The target is a bacterial DUF4160 domain-containing protein.

Target sequence: MRIINIHSPDIKQYQEFYTMPIIARFYGIIIKMFFIQSEHQPPHFHAIYGEYNAIFAIESLEMIEGDLPKRAYAFIAEWAQEHQQELLDMWNTQEFKQLPGLE

Starting binder: DPAERLRALLRSFAAERGGMDFASFDRLVEGFFELPPEGLSPEERRAYDAFGDELVALGRSFRERREALRRRQ

Every structure and binding outcome described here is a computational prediction, not a measurement.

## Mutant 1: F33Y and R60Y

Following F33Y and R60Y, predicted affinity decreases relative to the starting design, which remains the template for further edits. Binder F33, in helix 2, rests among target Y27, Y49, R71, A72 and F75, while R60, in helix 3, forms a salt bridge with target E78. One tyrosine brings a hydroxyl to a largely nonpolar site and the other removes a charge. The mutant cannot be placed reliably, and either edit could be responsible.

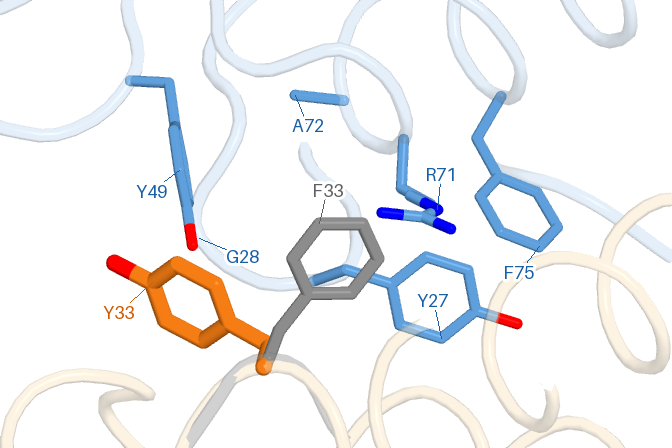
F33Y overlaid on the template's pose near target Y27, Y49, R71 and F75, with the old side chain gray, the new one orange and target residues blue. These views use one predicted model apiece and draw its polar contacts as dashes; the text goes by what most predictions agree on, which may be fewer bonds.

## Mutant 2: D21S

The D21S variant is predicted to bind less tightly than the template and is set aside. Binder D21 lies in a loop with no lasting hold on the target, and the mutant's binding mode is uncertain, so contacts do not explain the loss.

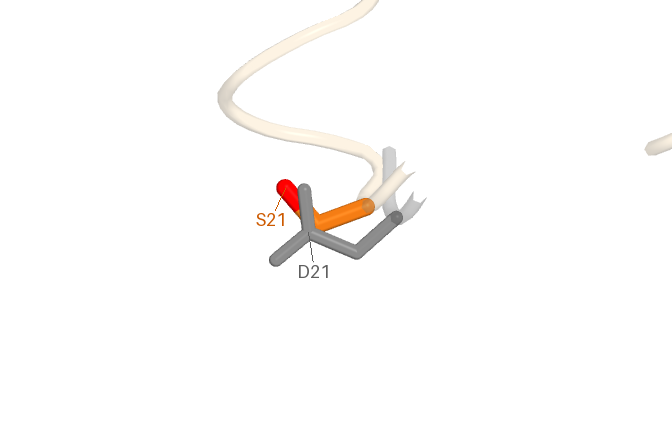
D21S overlaid on the template's pose, with no target residue near enough to draw.

## Mutant 3: D49Q and R60A

The D49Q, R60A form is expected to grip the target less tightly and is dropped. In the template, these helix 3 residues form salt bridges, D49 with target R71 and R60 with target E78. Neutralizing both plausibly costs attraction, but no dependable pose emerges and their effects cannot be separated.

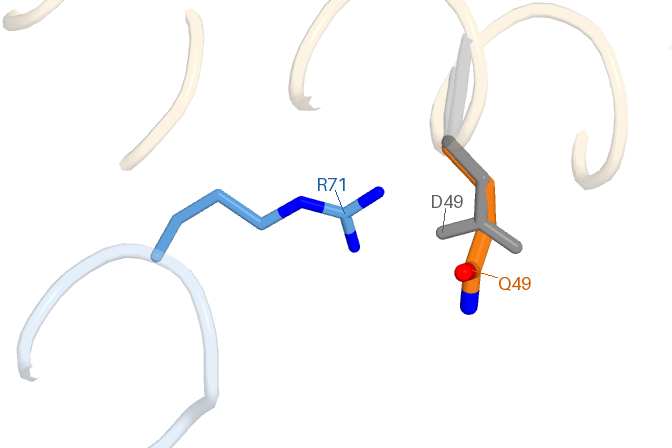
D49Q overlaid on the template's pose beside target R71.

## Mutant 4: R63H

Predicted affinity falls after R63H, and the template stands. From helix 3, binder R63 pairs with target E78 and hydrogen-bonds to target Q81. Histidine, shorter and mostly uncharged, is probably a poor substitute, although its contacts are unresolved.

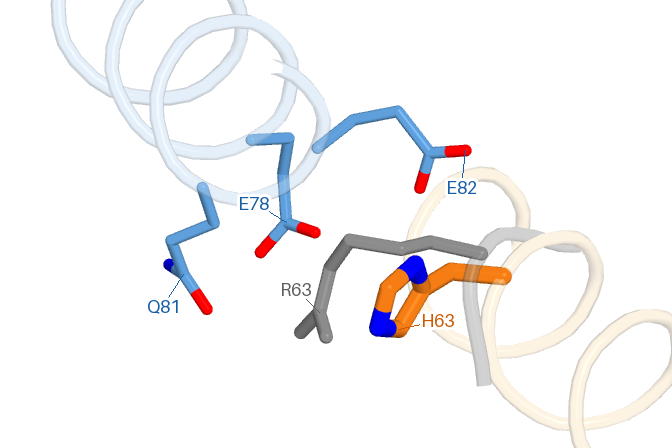
R63H overlaid on the template's pose near target E78, Q81 and E82.

## Mutant 5: V29K

The V29K complex is modelled as weaker than the template's, and the edit is discarded. Binder V29, in helix 2, lies against the rings of target Y27 and F75. The mutant has no clear pose, but burying a charge on this aromatic surface is likely to be costly.

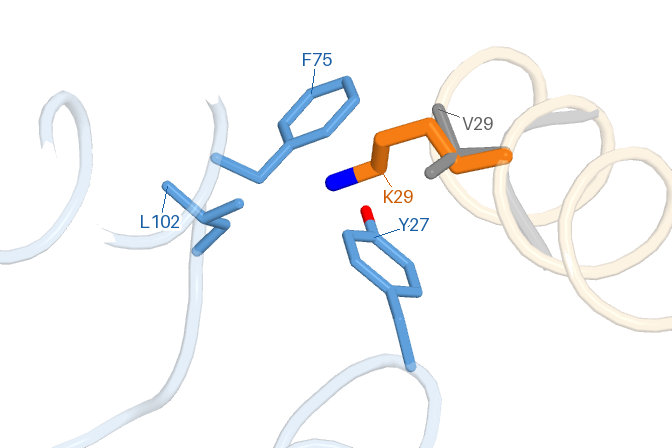
V29K overlaid on the template's pose near target Y27, F75 and L102.

## Mutant 6: R66K

The R66K form is predicted to grip more tightly and becomes the template. Binder R66, in helix 3, forms salt bridges with target E82 and E103. Lysine keeps the bridge to E82 and hydrogen-bonds to the backbone of E103 instead. Its compact charged tip may fit this acidic patch better.

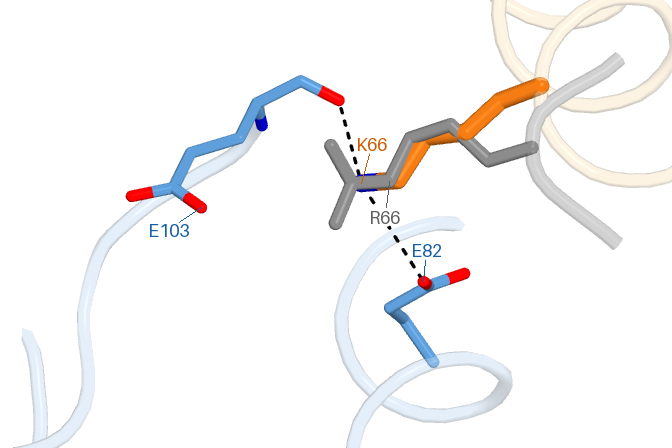
R66K with target E82 and E103.

## Mutant 7: F25D and R63I

With F25D and R63I, computed affinity decreases sharply, so neither is kept. Binder F25, in helix 2, touches target F75, and R63 pairs with target E78. The edits put a charge at a nonpolar contact and a hydrocarbon at a charged one. Either mismatch could account for the mutant's lack of a settled pose.

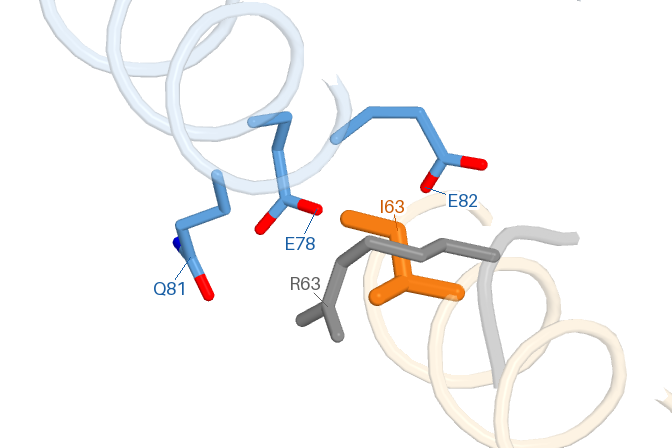
R63I overlaid on the template's pose near target E78, Q81 and E82.

## Mutant 8: F33M

The F33M variant is predicted to bind far more tightly and takes over as the template. Methionine retains the ring's contacts with target Y27, Y49, R71, A72 and F75, along with a backbone hydrogen bond to Y49, and also reaches target I29. A flexible nonpolar chain seems to fill this pocket better than a rigid ring.

The surroundings shift too. Binder Y48 now leans on and hydrogen-bonds to target R71, which loses its backbone hydrogen bond with binder D49. Binder R63 replaces F22 against target L102, and binder F25 leaves target F75.

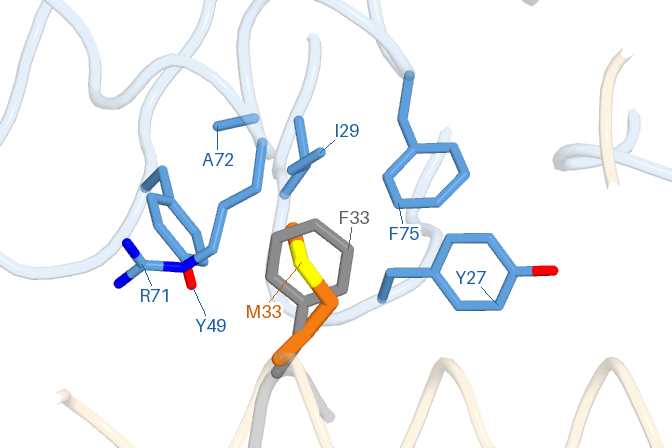
F33M among target Y27, I29, Y49, R71, A72 and F75.

## Mutant 9: L55Y

The L55Y form is expected to grip much less tightly and is abandoned. Binder L55, in helix 3, only grazes target F75. A bulky tyrosine may disturb packing at this margin, but its placement is too uncertain to confirm that.

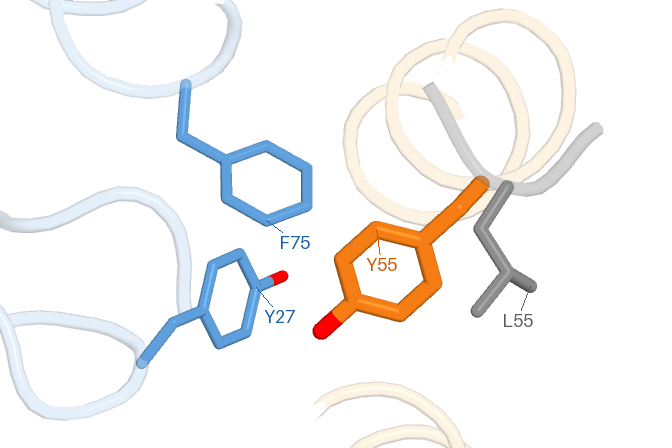
L55Y near target Y27 and F75.

## Mutant 10: V56I

Predicted affinity increases with V56I, which is carried forward. Both valine and isoleucine at this helix 3 position rest on target A74 and F75, so the extra carbon probably fills the same space more snugly. The gain comes even though binder R60 draws back from target E78.

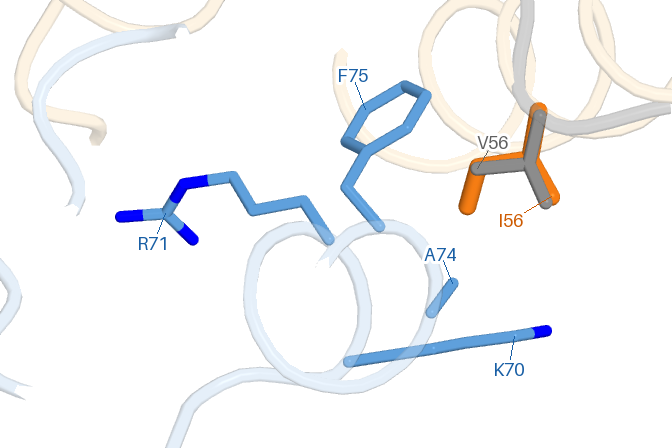
V56I near target A74 and F75.

## Mutant 11: R63Y

The R63Y complex is computed to be much weaker, leaving the template unchanged. Tyrosine cannot reproduce the salt bridge from binder R63 to target E78, and the mutant finds no convincing pose. As with histidine, the loss suggests a need for a long, positive side chain.

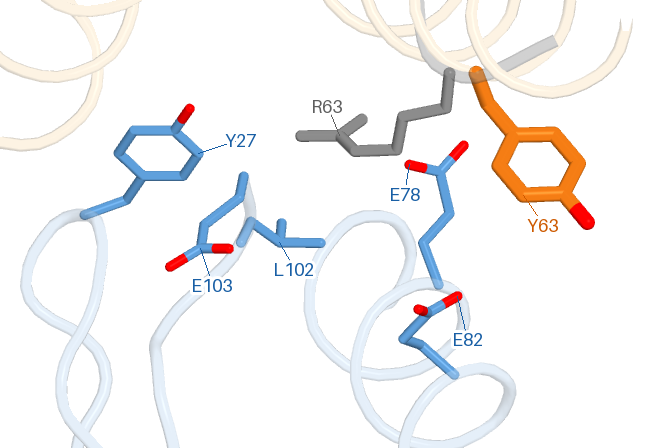
R63Y overlaid on the template's pose near target E78, L102 and E103.

## Mutant 12: G59V

The G59V form has a far weaker predicted grip and is not retained. Binder G59, in helix 3, makes no persistent target contact, whereas valine meets target F75, and binder R60 settles back onto target E78. These added contacts do not explain the loss; the branched side chain may crowd the interface or strain the helix.

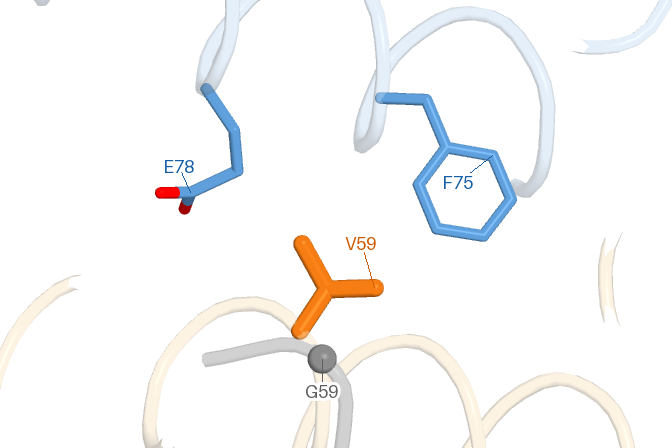
G59V near target F75 and E78.

## Mutant 13: F22A and R63S

Following F22A and R63S, modelled affinity drops steeply, and the template holds. Binder F22, in helix 2, lies against target E103, and R63 pairs with target E78; neither small replacement keeps a hold on the target. Binder D26 gains contact with E103, while binder Y48 stops packing against target R71. The lost salt bridge is a plausible cause, though the edits are not separated here.

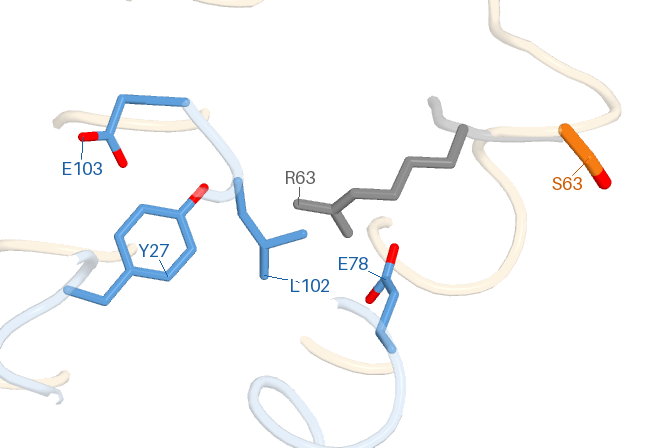
R63S near target Y27, E78, L102 and E103.

## Mutant 14: F22S

The F22S variant is predicted to bind about as tightly as the template, which stays in place. Serine only brushes target E103, so the phenylalanine's contact appears dispensable. This points toward R63S as the costly edit in the previous mutant, though alanine at 22 is untested alone.

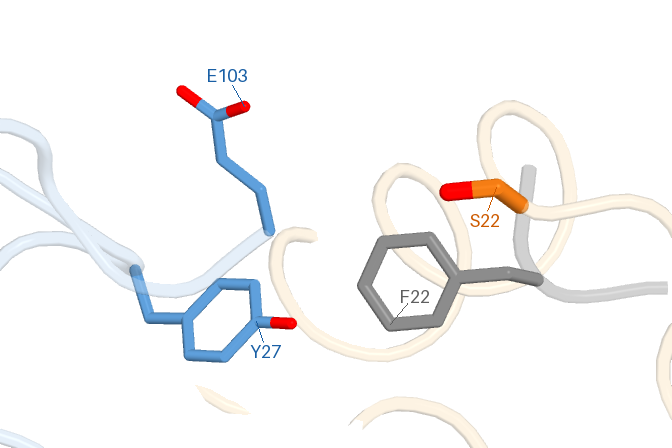
F22S near target Y27 and E103.

## Mutant 15: P37E

The P37E form is expected to grip far less tightly and is rejected. Binder P37, in the loop between helices 2 and 3, skims target R71. Glutamate lies against R71 and forms a salt bridge, so the contacts alone would suggest a gain. Proline's rigidity may matter more to this loop than the added charge pair.

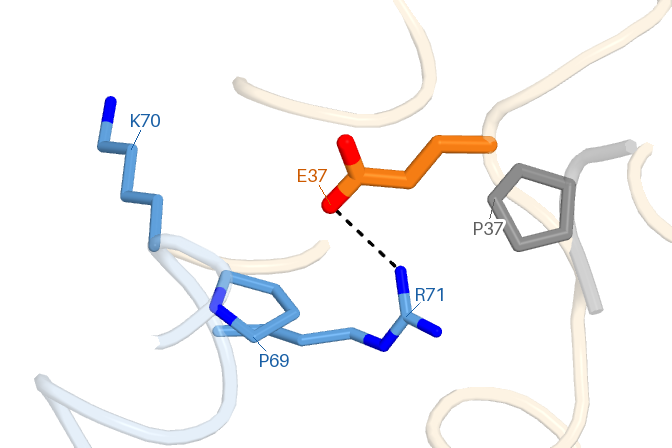
P37E near target P69, K70 and R71.

## Mutant 16: E30D and R60Y

Computed affinity decreases greatly after E30D and R60Y, and both are left behind. Binder E30, in helix 2, rests on target Y27, while R60 has only slight contact with target E78. Aspartate shortens the first side chain and tyrosine removes the second's charge. Without a trustworthy pose or single edits, the cause stays open.

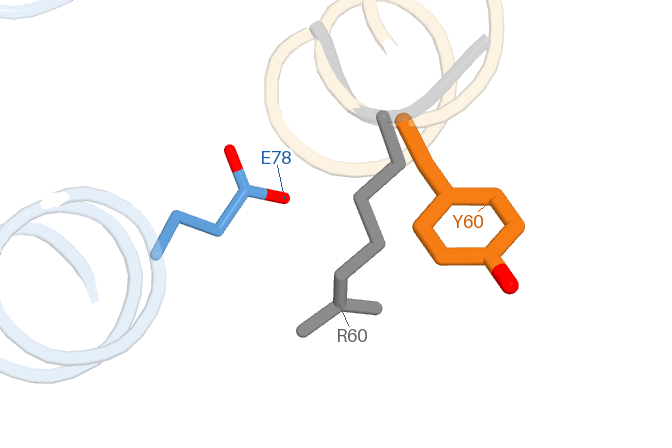
R60Y overlaid on the template's pose beside target E78.

## Mutant 17: L58R

The L58R complex is modelled as roughly equal in strength to the template's, and the edit is not adopted. Neither side chain at this helix 3 position engages the target. Binder R60 regains contact with target E78, without evident benefit.

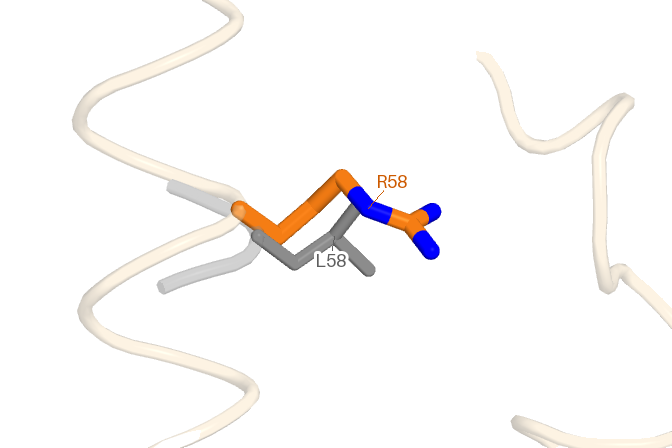
L58R, with no target residue near enough to draw.

## Mutant 18: F25L and R60K

The F25L, R60K form is predicted to grip more tightly and becomes the template. Binder F25 just reaches target Y27, and leucine makes no regular target contact. Lysine at 60 sits against target E78 more fully than arginine does, while staying positive, and binder R63 gains contact with target E103. Better seating along this acidic edge may help, but neither edit can be credited alone.

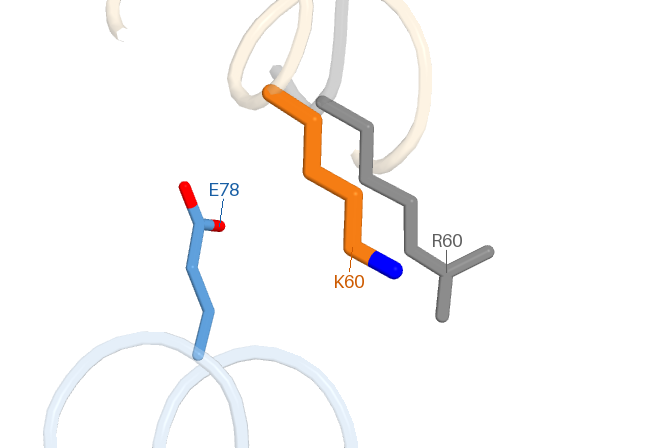
R60K beside target E78.

## Mutant 19: M33E

With M33E, predicted affinity falls sharply, and methionine is retained. Binder M33 occupies the pocket lined by target Y27, I29, Y49, R71, A72 and F75. Glutamate is similar in length, but burying its charge probably costs more than nearby R71 can repay. No reliable pose is found.

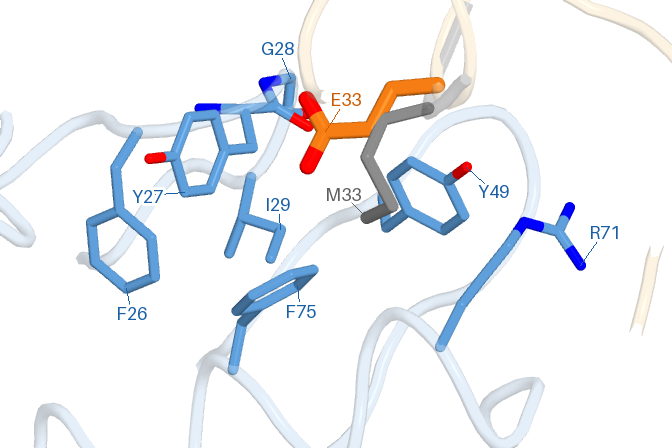
M33E overlaid on the template's pose near target Y27, I29, Y49, R71 and F75.

## The resulting design

The best design overall is mutant 18, carrying F25L, F33M, V56I, R60K and R66K. It is predicted to bind far better than the starting design, with a confidently modelled interface.

Final binder: DPAERLRALLRSFAAERGGMDFASLDRLVEGFMELPPEGLSPEERRAYDAFGDELIALGKSFRERKEALRRRQ

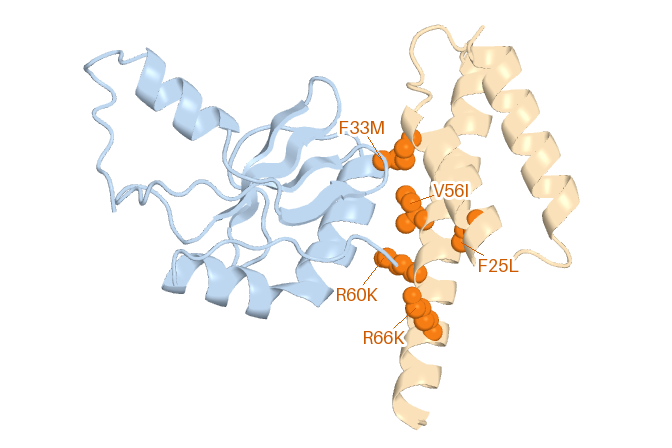
The final complex, with the target pale blue, the binder pale orange and side chains that differ from the start as orange spheres.

## What the target wants

The predictions favor a closely fitted nonpolar core. Methionine at binder position 33 fills the pocket bounded by target Y27, I29, Y49, R71, A72 and F75. Valine at 29 covers Y27 and F75, and isoleucine at 56 covers A74 and F75. Around this core, binder D26 and E30 meet target Y27, binder F32 and Y48 hold target R71, and binder D53 pairs with target K70.

Along the target's acidic edge, the predictions favor long, positive side chains on helix 3: lysine at 60 against E78, arginine at 63 bridging to E78, and lysine at 66 reaching the backbone of E103. Every mutant that replaces R63 fares worse, while positions 22 and 58 tolerate serine and arginine respectively.

The predictions argue against charge at 29 or 33, extra bulk at 55 or 59, and the loop edits D21S and P37E. An added contact is not enough in itself: both G59V and P37E make new ones, yet are predicted to bind much more weakly.